Changing a minibinder against a Uma2 family endonuclease

The target is a bacterial Uma2 family endonuclease.

Target sequence: MAMAEMMVVKPKMTEEEFIKLPDDGRKYELVDGEAKEVPAGVRHDAIVMRIGYLMYPFAEKVGFLCASSAGFRMVTGNIRSPDVSLVLKGRLPEGQLPEGFMDGAPDLAIEVISPNEDWAELGRKIGEYFMSGAKQVWLVDPQAKTVTIYKSLTDVKVLHAEEEVTGGDLLPELRCKVADLISLP

Starting binder sequence: KKKKKKKKKNKEEKKKRLQKLKKELSDAIEKAIEIASKSGKNKDKDDKDFMILMSAIFFLAEMLMELLEEF

Folding the sequences together gives this model.
């Protein structure tokens, strides 16, 4: 009995089942049919809020800025929730966000790197974002004090604390120092 | 007619996904070869960036295999 149960392929959780998971105060993504906990510390969340604050005046001109709870359906069927997401208004039917999860990646996905980040999982996630329609992915590393800007898997630029992140075509007029995105006393 | 229109749309969508996937995978592999030929002494940073890229390549290759099976 126990051996046979261990050999059974685990049932994959559907999106509907994932949405109905009890709220235990933790952040989850749906990955390969399993609810995978994503670390969410207080310092991490404060940095996410600071990024949102600095970007919001520029983002609201071109679309919607979403926090960590927004879910995006990847081409793999996974549901990913970037720490900060920009959805350009022009891609939305009638310029409106859906009530639930959004199909495809956000136009910009921002991930704030945790101290014990799984780089292999992060690499897969970045691949999922680009194959699901993302235009850019930003990796904000508070420990390294860098922002790595992916415009594709091969067009990658690392910006250091004293350098400026610019929004380019995605966020016209956005210009801020890397240090300002990650500054917590 | 509705079924045929949906089938044509799906085939067109698959072709677009295939073209994008081929390009992204080819570019990523070329970049990985470049990094591997130059990398050796900046271990901490190069290892992270290389692991991220290699993991993305594995993902793209898996997607390519799945997409080709649909053909």
């Amino acid at each position: 009995m126990a051996m046979a149960e261990m050999m059974v392929v685990k049932p994959k959780m559907t999106e509907e089942e994932f949405i109905k998971l009890p709220d235990d105060g933790r952040k989850y993504e749906l990955v390969d049919g399993e609810a995978k906990e994503v670390p969410a510390g207080v310092r991490h969340d404060a940095i996410v809020m600071r990024i949102g604050y600095l970007m919001y005046p520029f983002a609201e001109k071109v679309g919607f800025l979403c926090a960590s709870s927004a879910g995006f359906r990847m081409v793999t069927g996974n549901i990913r929730s970037p720490d900060v997401s920009l959805v350009l208004k022009g891609r939305l039917p009638e310029g409106q966000l859906p009530e639930g999860f959004m199909d495809g990646a956000p136009d910009l996905a921002i991930e704030v790197i945790s101290p014990n980040e799984d780089w292999a999982e992060l690499g897969r996630k970045i691949g999922e974002y680009f194959m699901s329609g993302a235009k850019q992915v930003w990796l904000v590393d508070p420990q390294a004090k860098t922002v790595t800007i992916y415009k594709s898997l091969t067009d990658v630029k690392v910006l250091h604390a004293e350098e400026e992140v610019t929004g380019g075509d995605l966020l016209p007029e956005l210009r801020c120092k890397v240090a300002d995105l990650i500054s917590l006393p | 007619k509705k079924k045929k229109k949906k089938k044509k749309k799906n085939k067109e969508e698959k072709k677009k996904r295939l073209q994008k996937l081929k390009k992204e995978l080819s570019d990523a592999i070329e970049k990985a070869i470049e990094i591997a030929s130059k990398s050796g002494k900046n271990k901490d940073k190069d290892d992270k960036d290389f692991m991220i890229l290699m993991s993305a390549i594995f993902f793209l290759a898996e997607m390519l295999m799945e997409l080709l099976e649909e053909f």

All structures and binding outcomes described here come from computation, and none has been measured.

1. The first mutant changes the starting binder by L21E, D27A and I52M. L21 rests against the target's M131, D27 grazes its T154, and I52 meets its W119 and G123. Do these changes sacrifice binding strength?

Prediction: Yes, strength is sacrificed, and the start remains the running best. M52 additionally reaches target L122 and L139, but binder S55 loses its hydrogen bond to the backbone of target R124. That loss may contribute, as may placing charged E21 against the target's nonpolar M131.

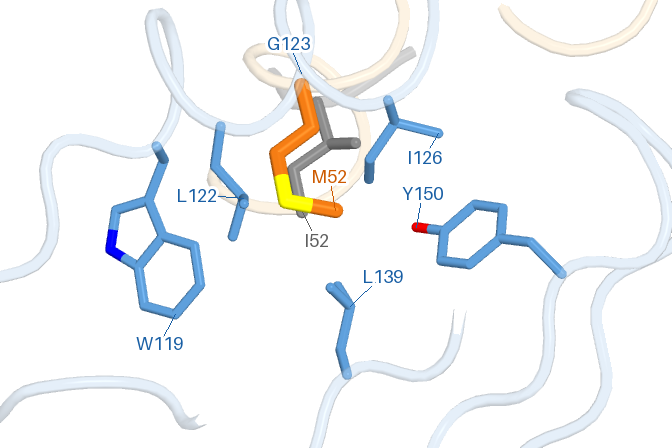
I52M near target W119, L122, G123 and L139, with the old side chain gray, the new one orange and target residues blue. In every panel, a dashed line is a polar contact in that particular model; the discussion ignores those that don't recur across predictions.

2. Binder K48 lies against target W119 and forms a salt bridge with target D141, while binder A56 touches target L153. What do K48S and A56P do to binding?

Prediction: They impair it greatly, and no reliable bound arrangement emerges. Proline lacks the backbone hydrogen that a helix needs and probably distorts the binder's second helix, while serine cannot keep the salt bridge.

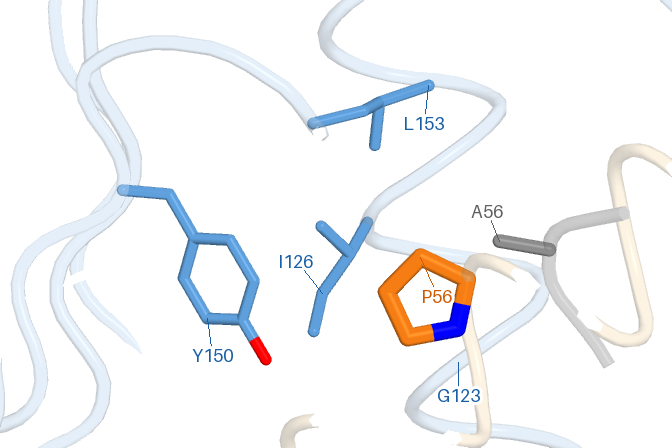
A56P with target G123, I126, Y150 and L153.

3. This mutant pairs I52V, at the contact with target W119 and G123, with A56P, beside target L153. Does it bind less or more avidly than the running best?

Prediction: Far less avidly, with no dependable placement on the target. Binder K48 is intact this time, so suspicion falls on the shared proline, although it is never tried alone.

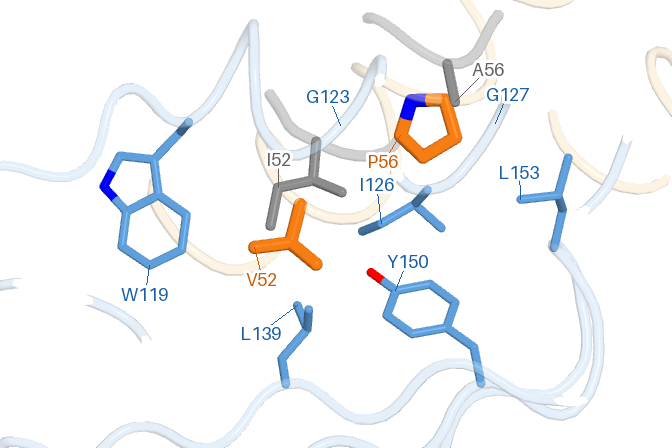
I52V and A56P with target W119, G123, I126 and L153.

4. Binder L21 touches target M131, and binder K48 engages target W119 and D141. Do L21I and K48L cost binding strength?

Prediction: Yes, strength is lost. I21 only brushes M131, and L48 keeps the W119 contact without the salt bridge. Binder K45 gains a contact with target V158, while binder I52 loses target G123. The missing charge pair and the looser fit at M131 are both plausible causes.

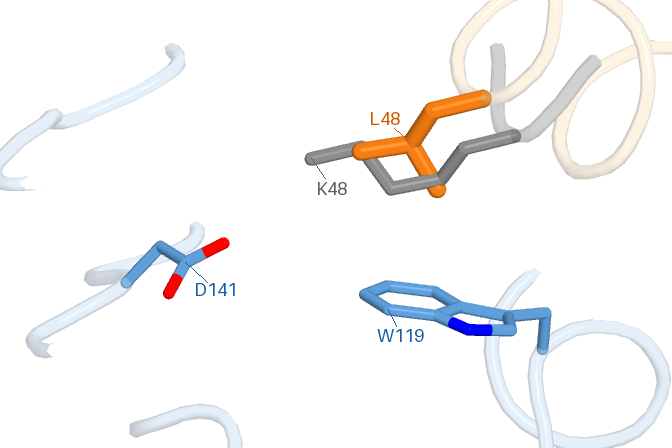
K48L with target W119 and D141.

5. In the binder's first helix, E24 lightly touches the target's M131 and L153, and A28 just reaches its T154. How do E24A and A28Q affect binding?

Prediction: They impair it severely, leaving the binder's position uncertain. Such light contacts hardly explain so large a drop, though glutamine may be too bulky for the space alanine occupies.

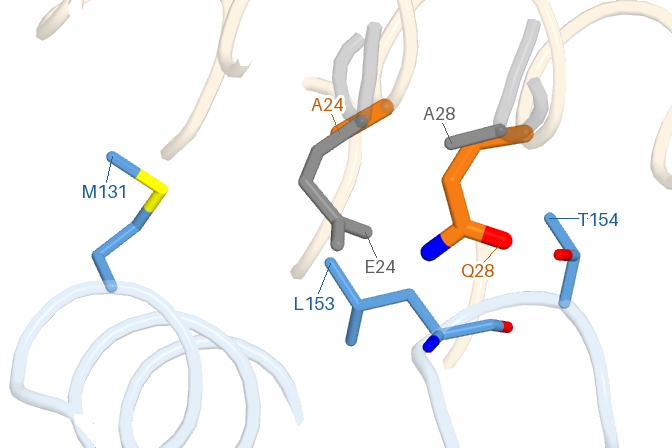
A28Q and E24A with target M131, L153 and T154.

6. L21F enlarges the binder residue on target M131, and I52M lengthens the one on target W119 and G123. Would you expect this mutant to bind less or more avidly than the running best?

Prediction: Less avidly, so the starting design still leads. F21 keeps the M131 contact and M52 adds target L122 and L139. As in the first mutant, binder S55 loses its hydrogen bond to target R124, suggesting that methionine shifts the helix. Touching more of the target need not mean fitting it better.

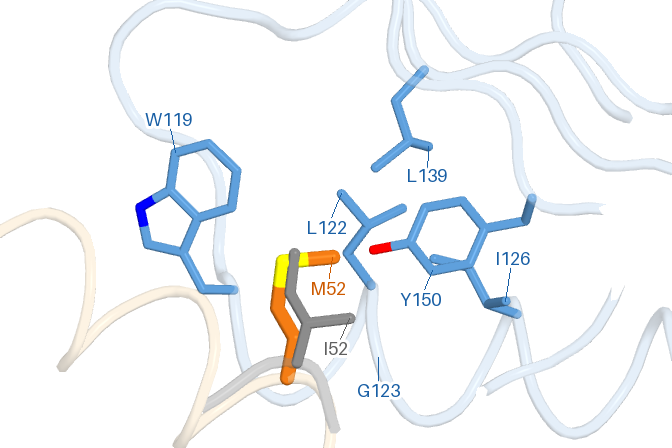
I52M with target W119, L122, G123 and L139.

7. Binder I29 has no lasting contact with the target, whereas M51 leans on target W119 and A56 on target L153. Do I29A, M51Q and A56I sacrifice binding strength?

Prediction: No, strength improves, and all three changes enter the running best. I56 spans target G123, I126 and L153, Q51 stays on W119, and A29 remains out of contact. Binder K31 gains a hydrogen bond to the backbone of target T154, though binder I52 loses G123. Isoleucine plausibly fills a nonpolar gap left by alanine, but its share of the gain is not isolated.

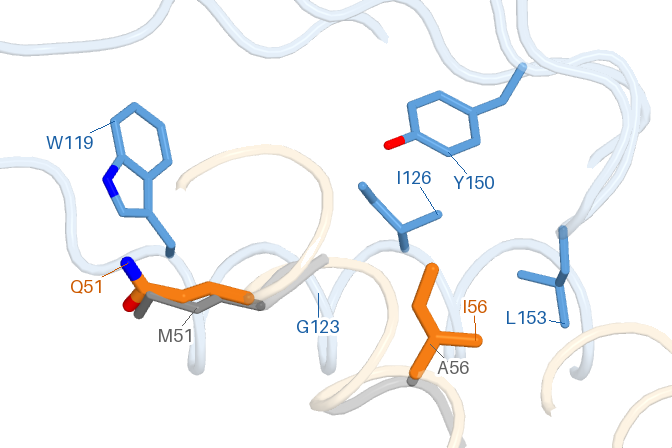
A56I and M51Q with target W119, G123, I126 and L153.

8. Binder S55 sits against the target's A120 and G123 and hydrogen bonds to its backbone at A120 and R124. Binder F58 makes no consistent contact. What do S55G and F58D do to binding?

Prediction: They enhance it, and both are carried forward. G55 only skims the target, but D58 forms a salt bridge with R124, as does binder E62 one helical turn away. Pairing the arginine with acids may outweigh the lost hydrogen bonds, and glycine may let the helices settle closer.

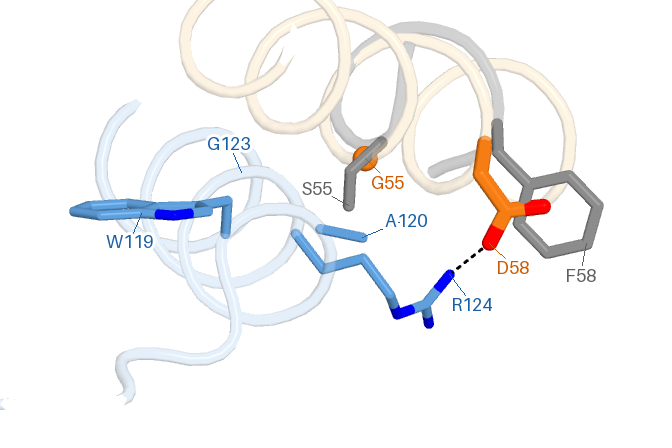
S55G and F58D with target A120, G123 and R124.

9. Binder E24 grazes target M131 and L153, while binder F59 nestles among target T76, R124, G127, E128 and M131. Does the mutant with E24Y and F59W bind less or more avidly than the running best?

Prediction: Less avidly, and neither change is kept. Y24 rests more fully on M131 and L153, W59 keeps the same neighbours, and binder K20 gains M131. These contacts do not explain the decline, but tryptophan may be too large for the site.

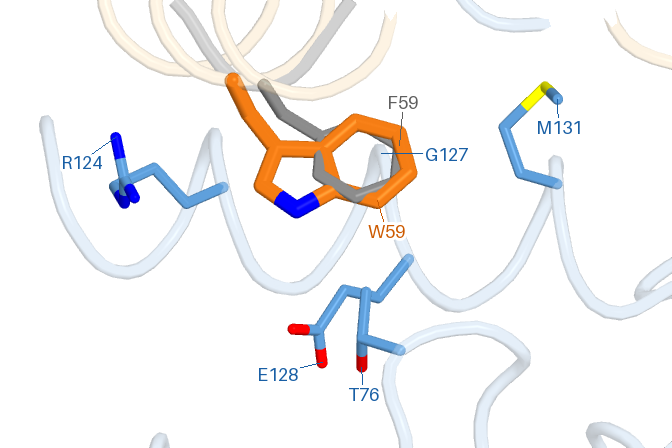
F59W with target T76, R124, G127, E128 and M131.

10. In the running best, R17 has no stable partner on the target, and M63 only brushes target T76. Do R17Y and M63L give up binding strength?

Prediction: No, strength improves, and this mutant becomes the running best. Y17 and L63 both lie against target V75 and M131, and Y17 hydrogen bonds to the M131 backbone. Binder E24 also settles onto target L153. Covering one nonpolar patch from both helices probably helps, though neither change can be credited alone.

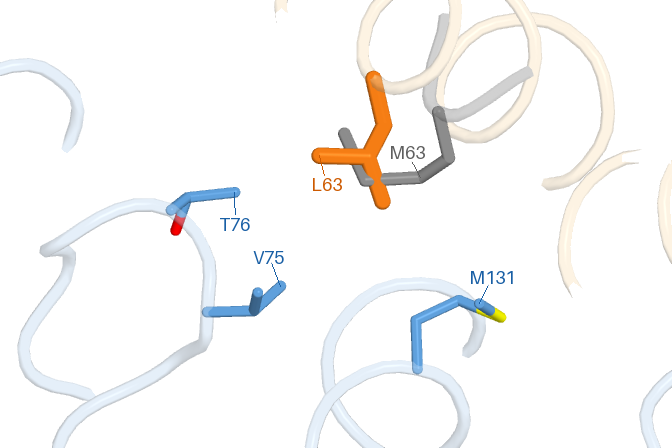
M63L with target V75, T76 and M131.

11. Binder I33 makes no regular contact with the target, and binder E62 pairs with target R124. What effect do I33L and E62D have on binding?

Prediction: They leave it about unchanged and are not adopted. L33 stays off the target, and D62 keeps the salt bridge. Charge seems to matter more here than side-chain length.

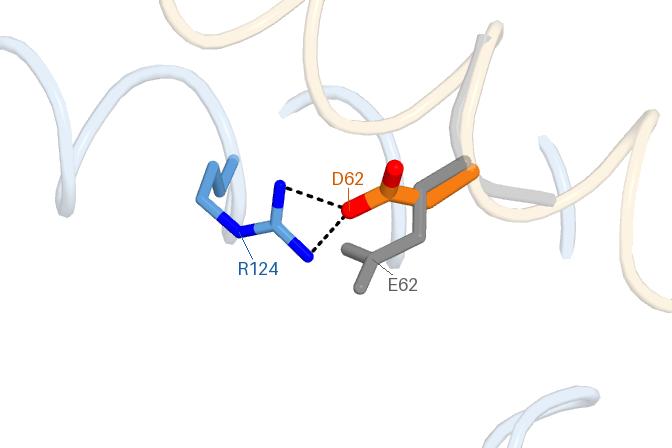
E62D with target R124.

12. K5M and S39A in the binder's first helix, and D49L in its second, replace residues with no persistent target contact. Is binding less or more avid than in the running best?

Prediction: About equally avid, so the running best stands. M5 and A39 remain unengaged, L49 skims target T148, Y150, V156 and V158, and binder I52 regains target G123. These additions are apparently too slight to matter.

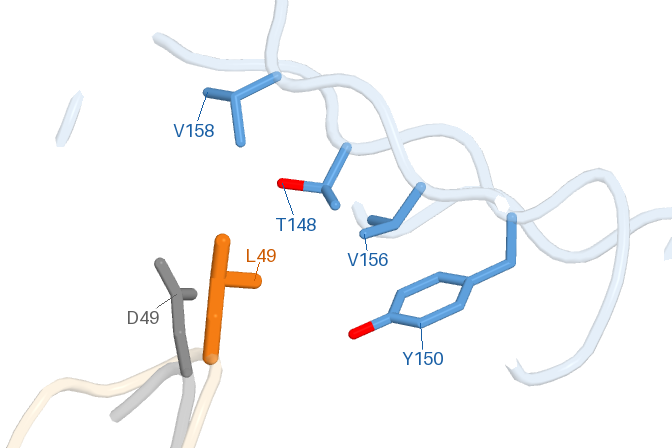
D49L with target T148, Y150, V156 and V158.

13. E12A removes a binder charge that has no steady target partner, and E62D again shortens an acid paired with target R124. Is binding strength sacrificed?

Prediction: No, strength is roughly preserved, though neither change is retained. A12 stays clear of the target and D62 holds the salt bridge, further suggesting that either acid serves.

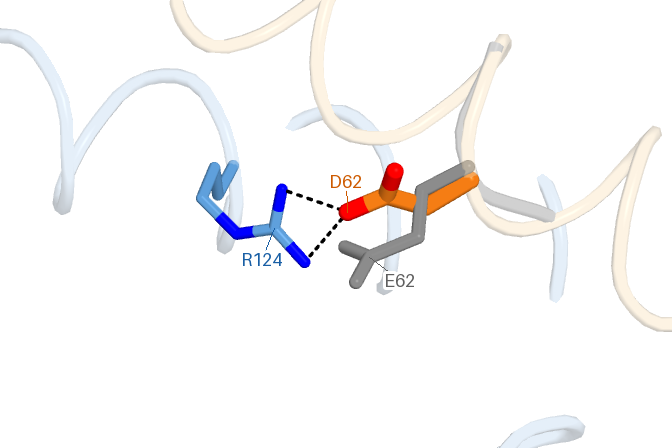
E62D beside target R124.

14. Neither A32 nor G40, in the binder's first helix, keeps contact with the target. What happens to binding with A32Q and G40Q?

Prediction: It is impaired, and the changes are dropped. Neither glutamine engages the target, yet binder D58 loses its salt bridge with target R124. The larger side chains may alter how the binder's helices sit together, disturbing the interface indirectly.

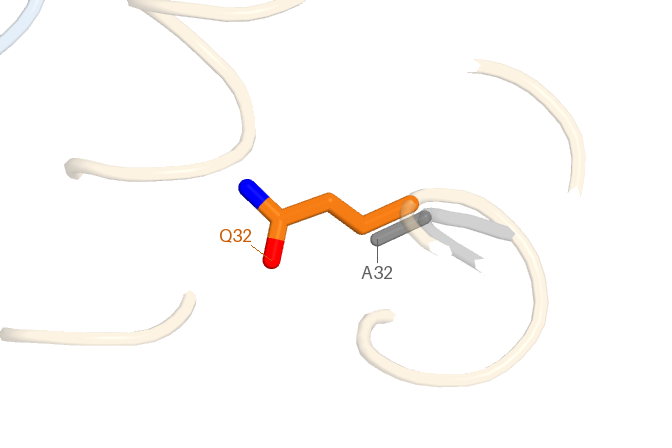
A32Q, with no target residue near enough to draw.

15. Binder A28 grazes target T154, binder Q51 touches target W119, and binder F59 lies among target T76, R124, G127, E128 and M131. With A28S, Q51I and F59D, is the target bound less or more avidly?

Prediction: Far less avidly than by the running best, and no trustworthy complex emerges. Aspartate removes a broad aromatic contact and would put negative charge near target E128. That is a likely cause, although the other changes may contribute.

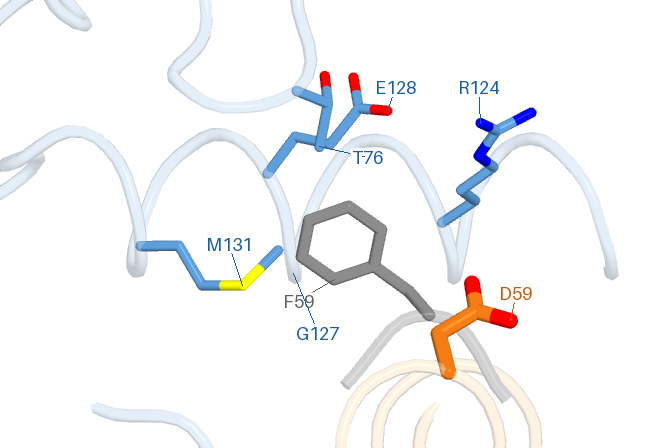
F59D with target T76, R124, G127, E128 and M131.

16. Binder E24 now rests on target L153, and binder F59 still occupies its site between target T76 and the helix bearing R124 and M131. Do E24F and F59Y sacrifice binding strength?

Prediction: Yes, strength falls, and the running best holds. F24 adds M131 and binder I56 regains target I126, but Y59 loses T76, and binder K31 loses both its packing and its hydrogen bond at target T154. The added hydroxyl may fit poorly, or a ring at position 24 may displace the first helix.

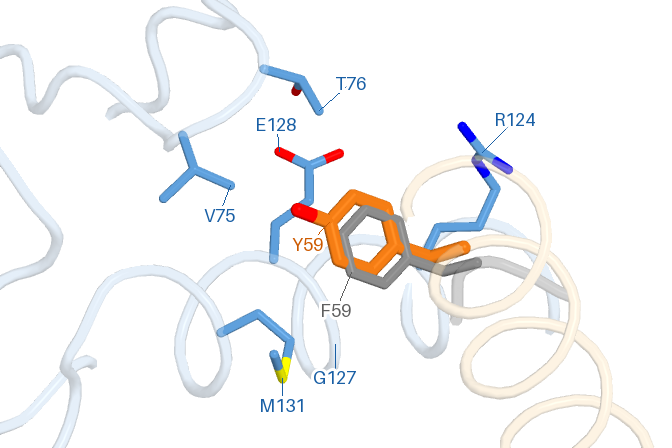
F59Y with target T76, R124, G127, E128 and M131.

17. K11 and I35 belong to the binder's first helix, and neither touches the target consistently. What do K11P and I35A do to binding?

Prediction: They leave it essentially unchanged and are not kept. Neither new residue engages the target. Proline is presumably tolerated here because it lies near the start of the chain, outside the binding surface.

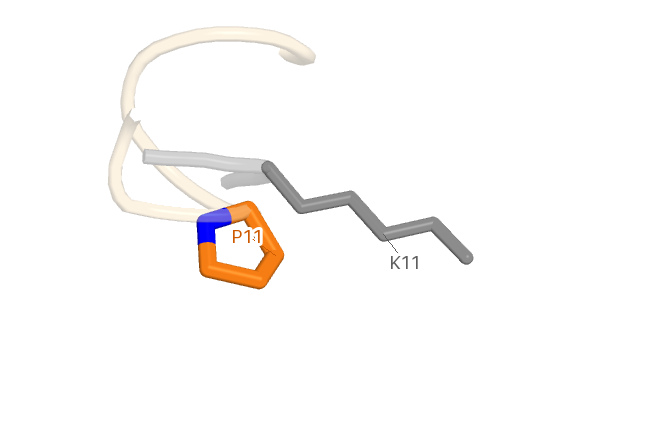
K11P, with no target residue close enough to show.

The best design overall is mutant 10, which carries R17Y, I29A, M51Q, S55G, A56I, F58D and M63L. It is predicted to bind far better than the start, and its interface is modelled with confidence.

Final binder sequence: KKKKKKKKKNKEEKKKYLQKLKKELSDAAEKAIEIASKSGKNKDKDDKDFQILMGIIDFLAELLMELLEEF

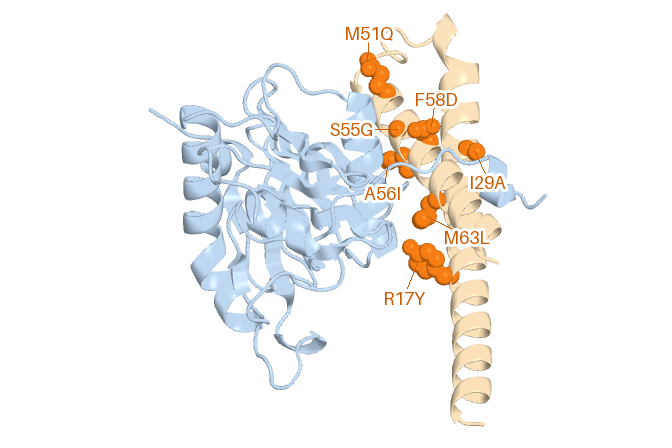
The whole final complex, with the target pale blue, the binder pale orange and side chains that differ from the start as orange spheres.

The predictions favor a binder that lays nonpolar side chains along the target helix running from W119 to M131. At the centre are the binder's phenylalanine at 59, isoleucine at 56 against target G123 and L153, and leucine at 60 against target M131 and L153. Binder Y17 and L63 cover target V75 and M131, with binder L21 also on M131, while binder Q51 and I52 meet target W119.

Around this core, the predictions favor matched polar groups on the binder: aspartate at 58 and either acid at 62 for target R124, lysine at 48 for target D141, and hydrogen bonds from Y17 and K31 to the target backbone at M131 and T154, respectively.

They disfavor mutants with proline at 56, methionine at 52, replacements for L21, K48 or F59, alanine or an aromatic ring at 24, or glutamine in place of the small residues at 28, 32 and 40. Because these changes all come in combinations, each warning is an inference. Added bulk looks useful only where it fills a gap without displacing the contacts around it.